# A nanobody against a Sphaerotilus periplasmic biopolymer transport protein

Target sequence: MVLTDSDWVRVPEIEYPLASRRLKEEGTVIVRALIDTRGTPKQVALQRSSGHARLDQAALRAAMGARVKPRTENGVPFEFWIAMPLAFELE

Starting nanobody: QVQLVESGGGLVQPGGRLRLSCAASGFTFFFYKMQWYRQSPGTERELVAAIGALTFRTDYGDSVKGRFTISRDNAKTTVYLEMNSLKPEDTATYYCSASLLEDEYWGRGTQVTVSS

A model of the two together, with the target as the first chain:
């Protein structure tokens, strides 16, 4: 499912792990999320690792906090998968 | 369906100031790294500024450091370029770009002309 900005109620917010900042770990995590009929993630899974477990776990936590508008088909809400690419980049 | 629309270009005197905007639609804006490039006739397109997706890390071309500022407003799905102390050498078409992994989108550009 491809989303645009108007589909989001609450965007994922990452927290950069302190150990990852110290170790200069960077990368993009792709998280798959199953969105329930209320627009809430009911499960998340790692689609693509950043190569760093701490970043991967931070991305999974961020994805669980996201909210999207419910989607309907012929007036009936349904569950759907989305992908969330979450980039961890140091300044 | 993806659109990047630049605005804010124009004619300005040396030492002047302009603010460029790039309005994005048709994709999830806040996942994408946003960039400004520029190109003059007969030259290669060059990076002016970039701003990261979630961490807002910024990067600038050497010729514009200290004079230009990139920013983004995820609520408005818009990226900005504040251009100060403009020089004739900044005359170019400025392009907005969005990138994520292998995806890359471009706007059609806005002209900036710095002349007396």
């Amino acid at each position: 499912m491809v989303l645009t900005d108007s589909d989001w109620v609450r965007v994922p917010e990452i927290e950069y792990p302190l150990a990852s900042r110290r170790l200069k770990e960077e990368g993009t995590v792709i998280v798959r999320a199953l969105i329930d009929t209320r627009g809430t993630p009911k499960q998340v899974a790692l689609q693509r690792s950043s190569g760093h477990a701490r970043l991967d776990q931070a991305a999974l936590r961020a994805a669980m906090g996201a909210r999207v508008k419910p989607r309907t088909e012929n007036g009936v809400p349904f569950e759907f998968w989305i992908a969330m690419p979450l980039a961890f980049e140091l300044e | 369906q993806v659109q990047l629309v630049e605005s804010g270009g124009g004619l300005v005197q040396p030492g002047g100031r302009l603010r460029l905007s790039c309005a994005a639609s048709g994709f999830t804006f806040f996942f994408y790294k946003m960039q400004w490039y520029r190109q003059s006739p007969g030259t290669e397109r060059e990076l002016v500024a970039a701003i990261g997706a979630l961490t807002f890390r910024t990067d600038y071309g050497d010729s514009v450091k200290g004079r230009f500022t990139i920013s983004r407003d995820n609520a408005k799905t818009t990226v900005y370029l504040e251009m100060n102390s403009l020089k004739p050498e900044d005359t170019a078409t400025y392009y907005c770009s969005a990138s994520l992994l292998e995806d890359e989108y471009w706007g059609r550009g806005t002209q900036v002309t710095v002349s007396s």

Residues are numbered sequentially along each chain, without an antibody numbering scheme. All complexes here are models, and the binding outcomes are predicted from them, not measured.

The site joins the target's N-terminal stretch, from Leu3 to Tyr16, to a strand and tail near its C terminus. The nanobody's CDR1 lies over target Trp8 and reaches Met84, Pro85 and Leu86. CDR2 meets Ile14, Tyr16 and the tail, while CDR3 rests against Pro85. Each mutant is compared with the reference, the best design up to that point.

## CDR2 beside the target's tail

Gly52Ala, in CDR2, is predicted to bind more tightly than the starting nanobody. Both glycine and alanine only graze target Glu89, but binder Leu54 now reaches target Ala87, and binder Leu101 meets target Ile30. Alanine restricts the backbone more than glycine does, so it may help seat the loop. This mutant becomes the reference.

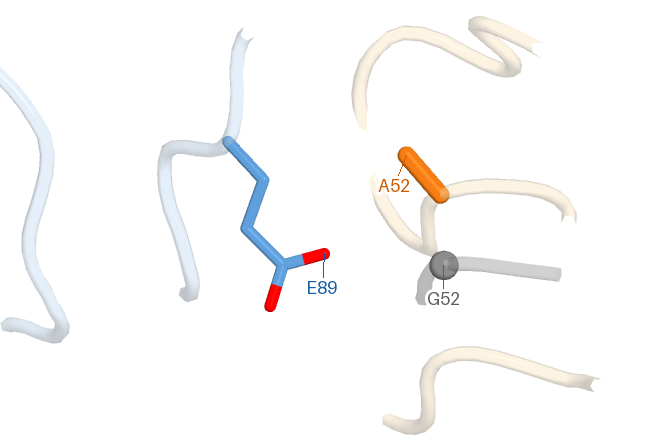
Gly52Ala beside target Glu89, with the old side chain in gray, the new one in orange and target residues in blue. These views use one predicted model apiece and draw its polar contacts as dashes; the text goes by what most predictions agree on, which may be fewer bonds.

## CDR1 and the N-terminal stretch

Phe29Ile, in CDR1, is predicted to be tolerated, with little change in affinity. Either residue hydrogen-bonds to target Asp5 through its backbone, which needs no particular side chain. Elsewhere, binder Leu101 gains contact with target Arg48, while binder Thr55 loses its hold on target Tyr16 and Glu89. The reference keeps Phe29.

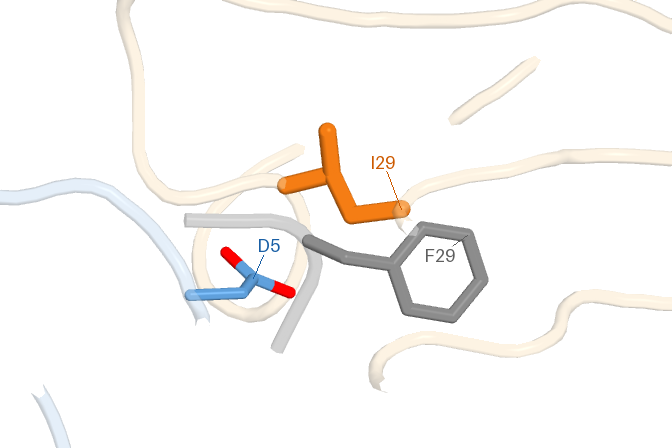
Phe29Ile with target Asp5.

With Thr28His, also in CDR1, predicted affinity falls sharply. Binder Thr28 hydrogen-bonds to the backbone of target Leu3 and to Trp8, and also lies against that tryptophan. The histidine mutant has no reliably modeled binding position. Although an imidazole can form hydrogen bonds, it is probably too large to reproduce the geometry of threonine's hydroxyl. Thr28 stays.

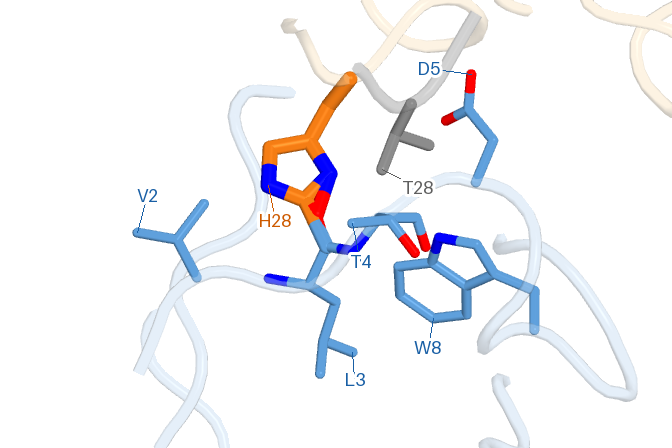
Thr28His with target Val2, Leu3, Thr4, Asp5 and Trp8.

Phe31Tyr is predicted to be severely damaging. This CDR1 phenylalanine nestles among target Trp8, Pro12, Met84, Pro85 and Leu86, a nonpolar hollow that links both halves of the site. With tyrosine, the placement of the nanobody becomes uncertain. The added hydroxyl plausibly finds neither room nor a hydrogen-bond partner, and the substitution is dropped.

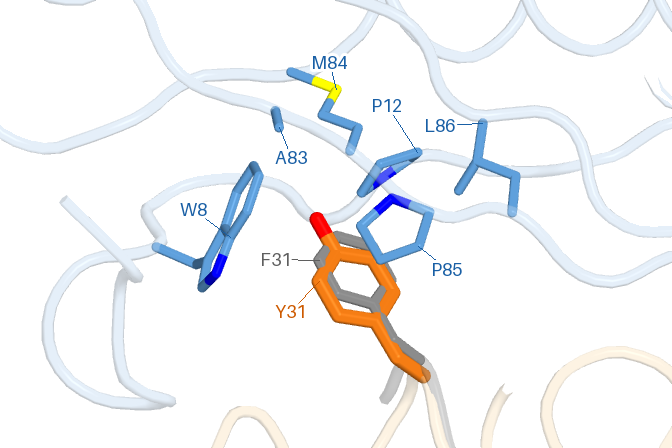
Phe31Tyr amid target Trp8, Pro12, Ala83, Met84, Pro85 and Leu86.

Phe27Val leaves predicted affinity about where it was. At this edge of CDR1, phenylalanine only brushes target Leu3, Thr4 and Asp5, whereas valine makes a main-chain hydrogen bond to the backbone of Asp5. The ring seems to add little to the interface, and the new bond brings no clear benefit. The reference is unchanged.

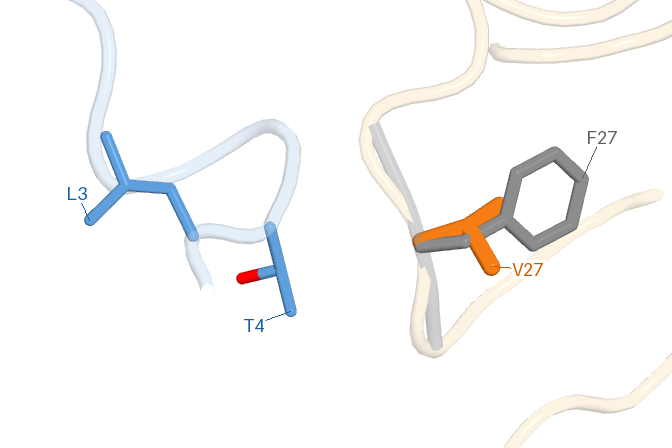
Phe27Val near target Leu3 and Thr4.

Thr28Leu is expected to reduce affinity greatly. Leucine has no hydroxyl to maintain the bonds from CDR1 to target Leu3 and Trp8, and no dependable complex emerges. A larger nonpolar surface apparently cannot replace threonine's compact polar fit, so the mutant is set aside.

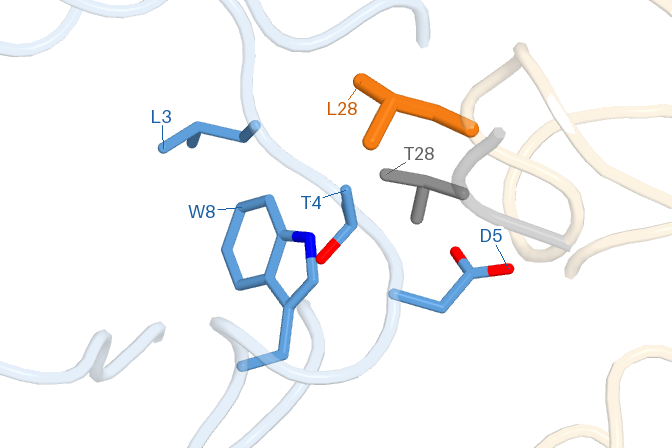
Thr28Leu with target Leu3, Thr4, Asp5 and Trp8.

Phe30Ala, in CDR1, is predicted to be advantageous. Phenylalanine lies against target Val11 and Pro12, and alanine retains only Val11. The contacts do not explain the gain, though losing the ring may let the loop settle more comfortably. The new reference is Gly52Ala+Phe30Ala.

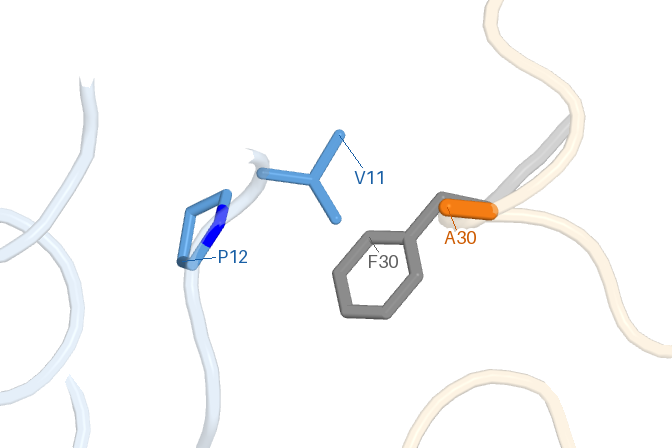
Phe30Ala beside target Val11 and Pro12.

## Contacts across the three loops

The CDR2 mutant Thr55Glu is predicted to bind more weakly. Threonine rests against target Tyr16 and hydrogen-bonds to the backbone of Glu89. Glutamate trades these for a salt bridge with target Arg21, and binder Ala52 loses its light contact with Glu89. An exposed ion pair competes with water and may be worth less than the short-range contacts it replaces. Thr55 is retained.

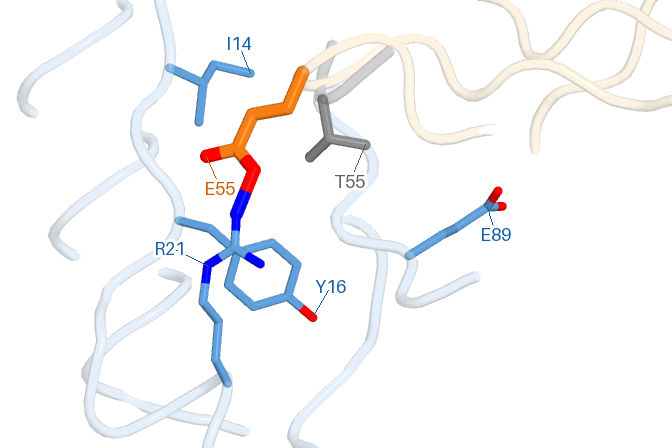
Thr55Glu with target Ile14, Tyr16, Arg21 and Glu89.

Predicted affinity falls steeply with Leu101Ala, in CDR3. Leucine presses against the target's Thr28, on one of its strands, while alanine scarcely reaches it. Binder Ala52 also slips from target Glu89. A methyl group is probably too short to cover this surface, and the reference keeps its leucine.

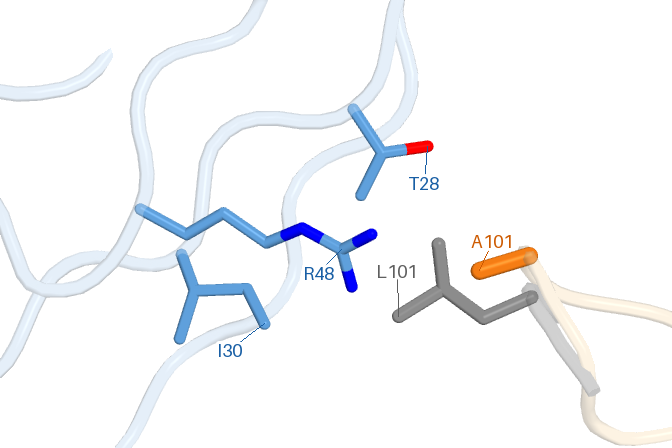
Leu101Ala facing target Thr28, Ile30 and Arg48.

Back in CDR1, Thr28Phe is predicted to bind far more weakly. Phenylalanine cannot supply the side-chain hydrogen bonds to target Leu3 and Trp8, and the model yields no trustworthy arrangement of the partners. Histidine, leucine and phenylalanine all exceed threonine in size and lack its hydroxyl, so crowding, lost bonds or both could be responsible. Thr28 remains.

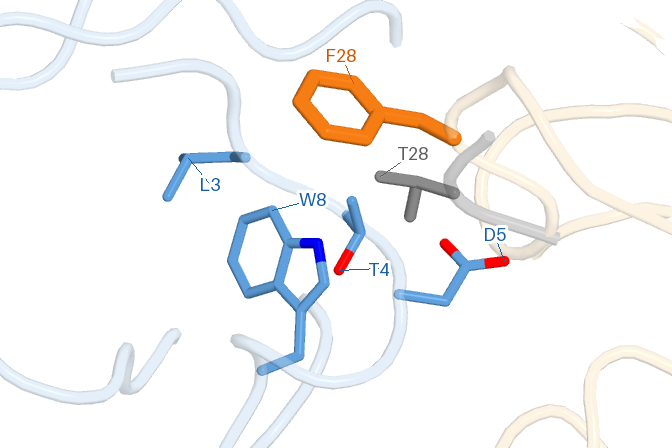
Thr28Phe with target Leu3, Thr4, Asp5 and Trp8.

Thr55Val is expected to reduce affinity. Valine nearly matches threonine in shape but has a methyl in place of the hydroxyl. The bond from CDR2 to the backbone of target Glu89 disappears, leaving only glancing contacts with Ile14, Tyr16, Arg21 and Glu89, and binder Ala52 again loosens from Glu89. The comparison suggests that the hydroxyl itself matters. Valine is not adopted.

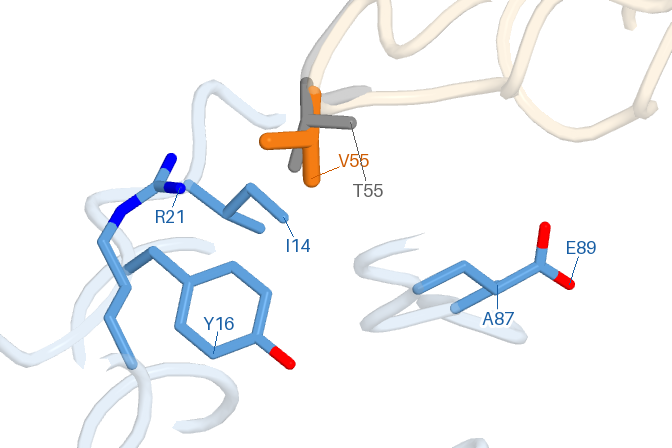
Thr55Val with target Ile14, Tyr16, Arg21, Ala87 and Glu89.

## CDR3 against the strands

With Leu100Val, predicted affinity rises markedly. Both residues sit against target Pro85, and neighboring binder Leu101 gains contact with target Arg48. That contact also appears in Phe29Ile without net benefit, so it is an incomplete explanation. The shorter, β-branched valine may steady CDR3 or let it approach more closely. Leu100Val joins the reference.

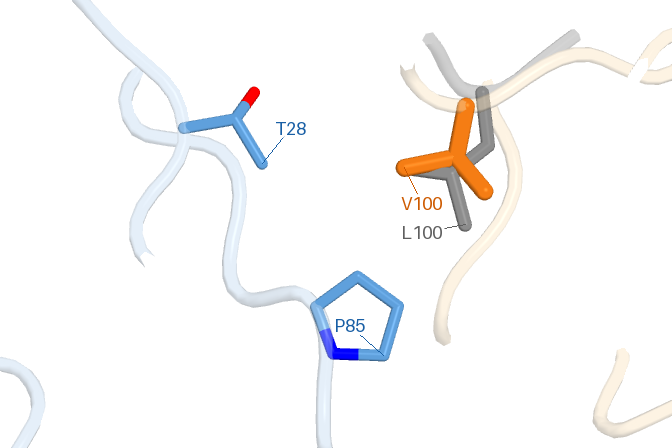
Leu100Val with target Thr28 and Pro85.

Leu101Tyr is predicted to be highly damaging. In the current reference, this CDR3 leucine spans target Thr28, Ile30 and Arg48, whereas tyrosine keeps no consistent contact with the target. Taken with the alanine mutant, this suggests a patch suited to a medium aliphatic side chain, which a methyl underfills and a rigid phenol fits poorly. Leu101 stays.

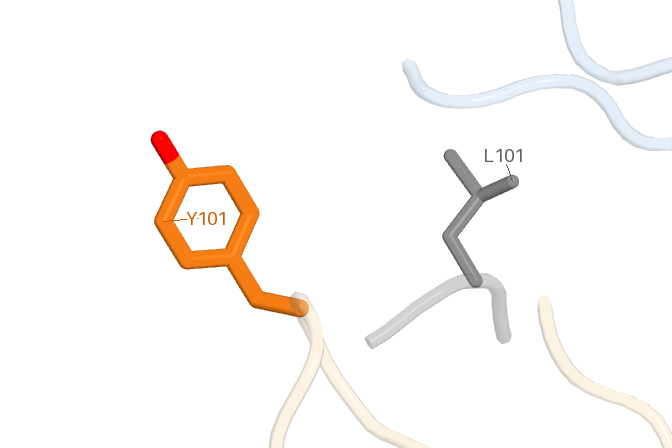
Leu101Tyr, with the old binder laid onto the new pose and no target residue near enough to draw.

## CDR2 between Ile14 and the tail

Ala53Leu, in CDR2, is predicted to bind much more weakly. Alanine just skims target Glu89, and leucine finds no lasting partner on the target. Binder Arg57 gains hydrogen bonds to the backbone of target Leu90 and Glu91, but binder Ala52 loses Glu89. The added bulk may reshape the loop at a cost those bonds cannot repay. The reference retains Ala53.

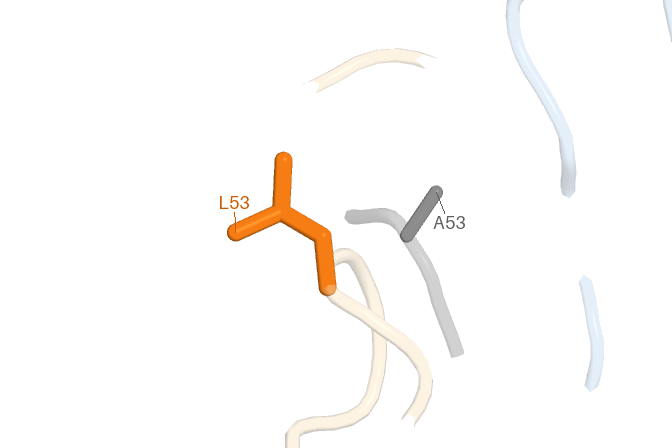
Ala53Leu, with no target residue close enough to be shown.

Leu54Phe is expected to enhance affinity. In the reference, this CDR2 leucine lies against target Ile14 and Leu86. Phenylalanine keeps both and extends to Ala87, while binder Arg57 gains a hydrogen bond to the backbone of target Leu90. The broader ring probably covers this nonpolar patch more fully. The substitution is carried forward.

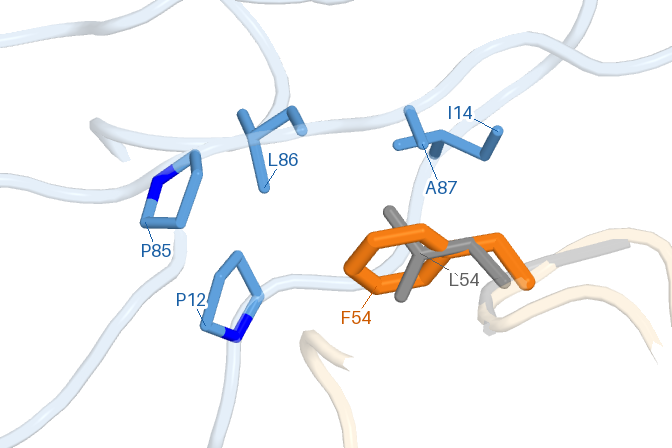
Leu54Phe among target Pro12, Ile14, Pro85, Leu86 and Ala87.

Next door, Thr55Lys is predicted to bind more weakly. Lysine gives up the contact with target Tyr16 and the bond to the Glu89 backbone, and merely brushes Ile14. Binder Phe54 also loses target Ala87. No salt bridge forms with Glu89, which fits the idea that this position needs a short hydrogen-bonding group more than a charge. Thr55 is kept.

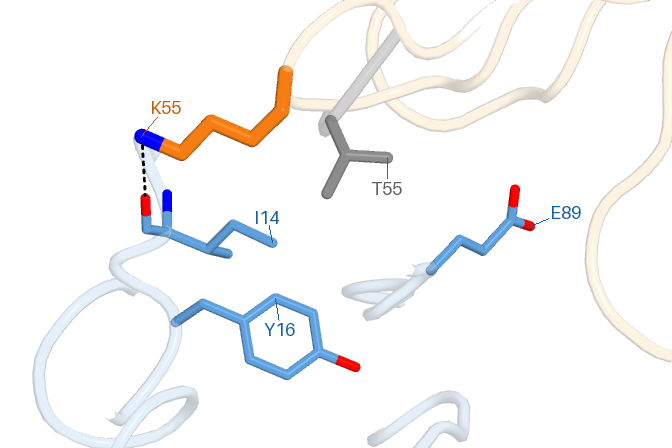
Thr55Lys with target Ile14, Tyr16 and Glu89.

## The assembled interface

The best design is Phe30Ala+Gly52Ala+Leu54Phe+Leu100Val. It is predicted to bind far more tightly than the starting nanobody, and its interface is modeled with confidence.

Final nanobody: QVQLVESGGGLVQPGGRLRLSCAASGFTFAFYKMQWYRQSPGTERELVAAIAAFTFRTDYGDSVKGRFTISRDNAKTTVYLEMNSLKPEDTATYYCSASVLEDEYWGRGTQVTVSS

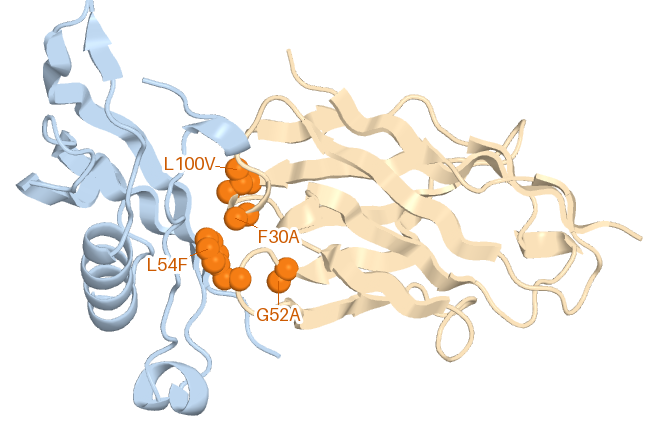
The whole final complex, with the target in pale blue, the binder in pale orange and side chains that differ from the start as orange spheres.

In CDR1, the predictions favor threonine at position 28, bonded to target Leu3 and Trp8, and phenylalanine at 31, in the hollow between Trp8 and Pro85. Alanine is preferred to phenylalanine at 30, while 27 and 29 tolerate the aliphatic replacements tried.

In CDR2, they favor alanines at 52 and 53, phenylalanine at 54 over target Ile14, Leu86 and Ala87, and a threonine hydroxyl at 55 for the Glu89 backbone. In CDR3, they favor valine at 100 against target Pro85 and leucine at 101 across target Thr28, Ile30 and Arg48. Binder Arg57 against the target's tail, framework Thr77 against target Asp5, and a salt bridge from binder Glu102 to target Arg48 complete the modeled interface, though none is tested by substitution.

On the binder, the predictions argue against extra bulk at 28 or 53, a hydroxyl on the ring at 31, a charged or purely nonpolar residue at 55, and either a very small or an aromatic side chain at 101. They favor nonpolar side chains sized to each patch, with threonine hydroxyls where the target offers its backbone.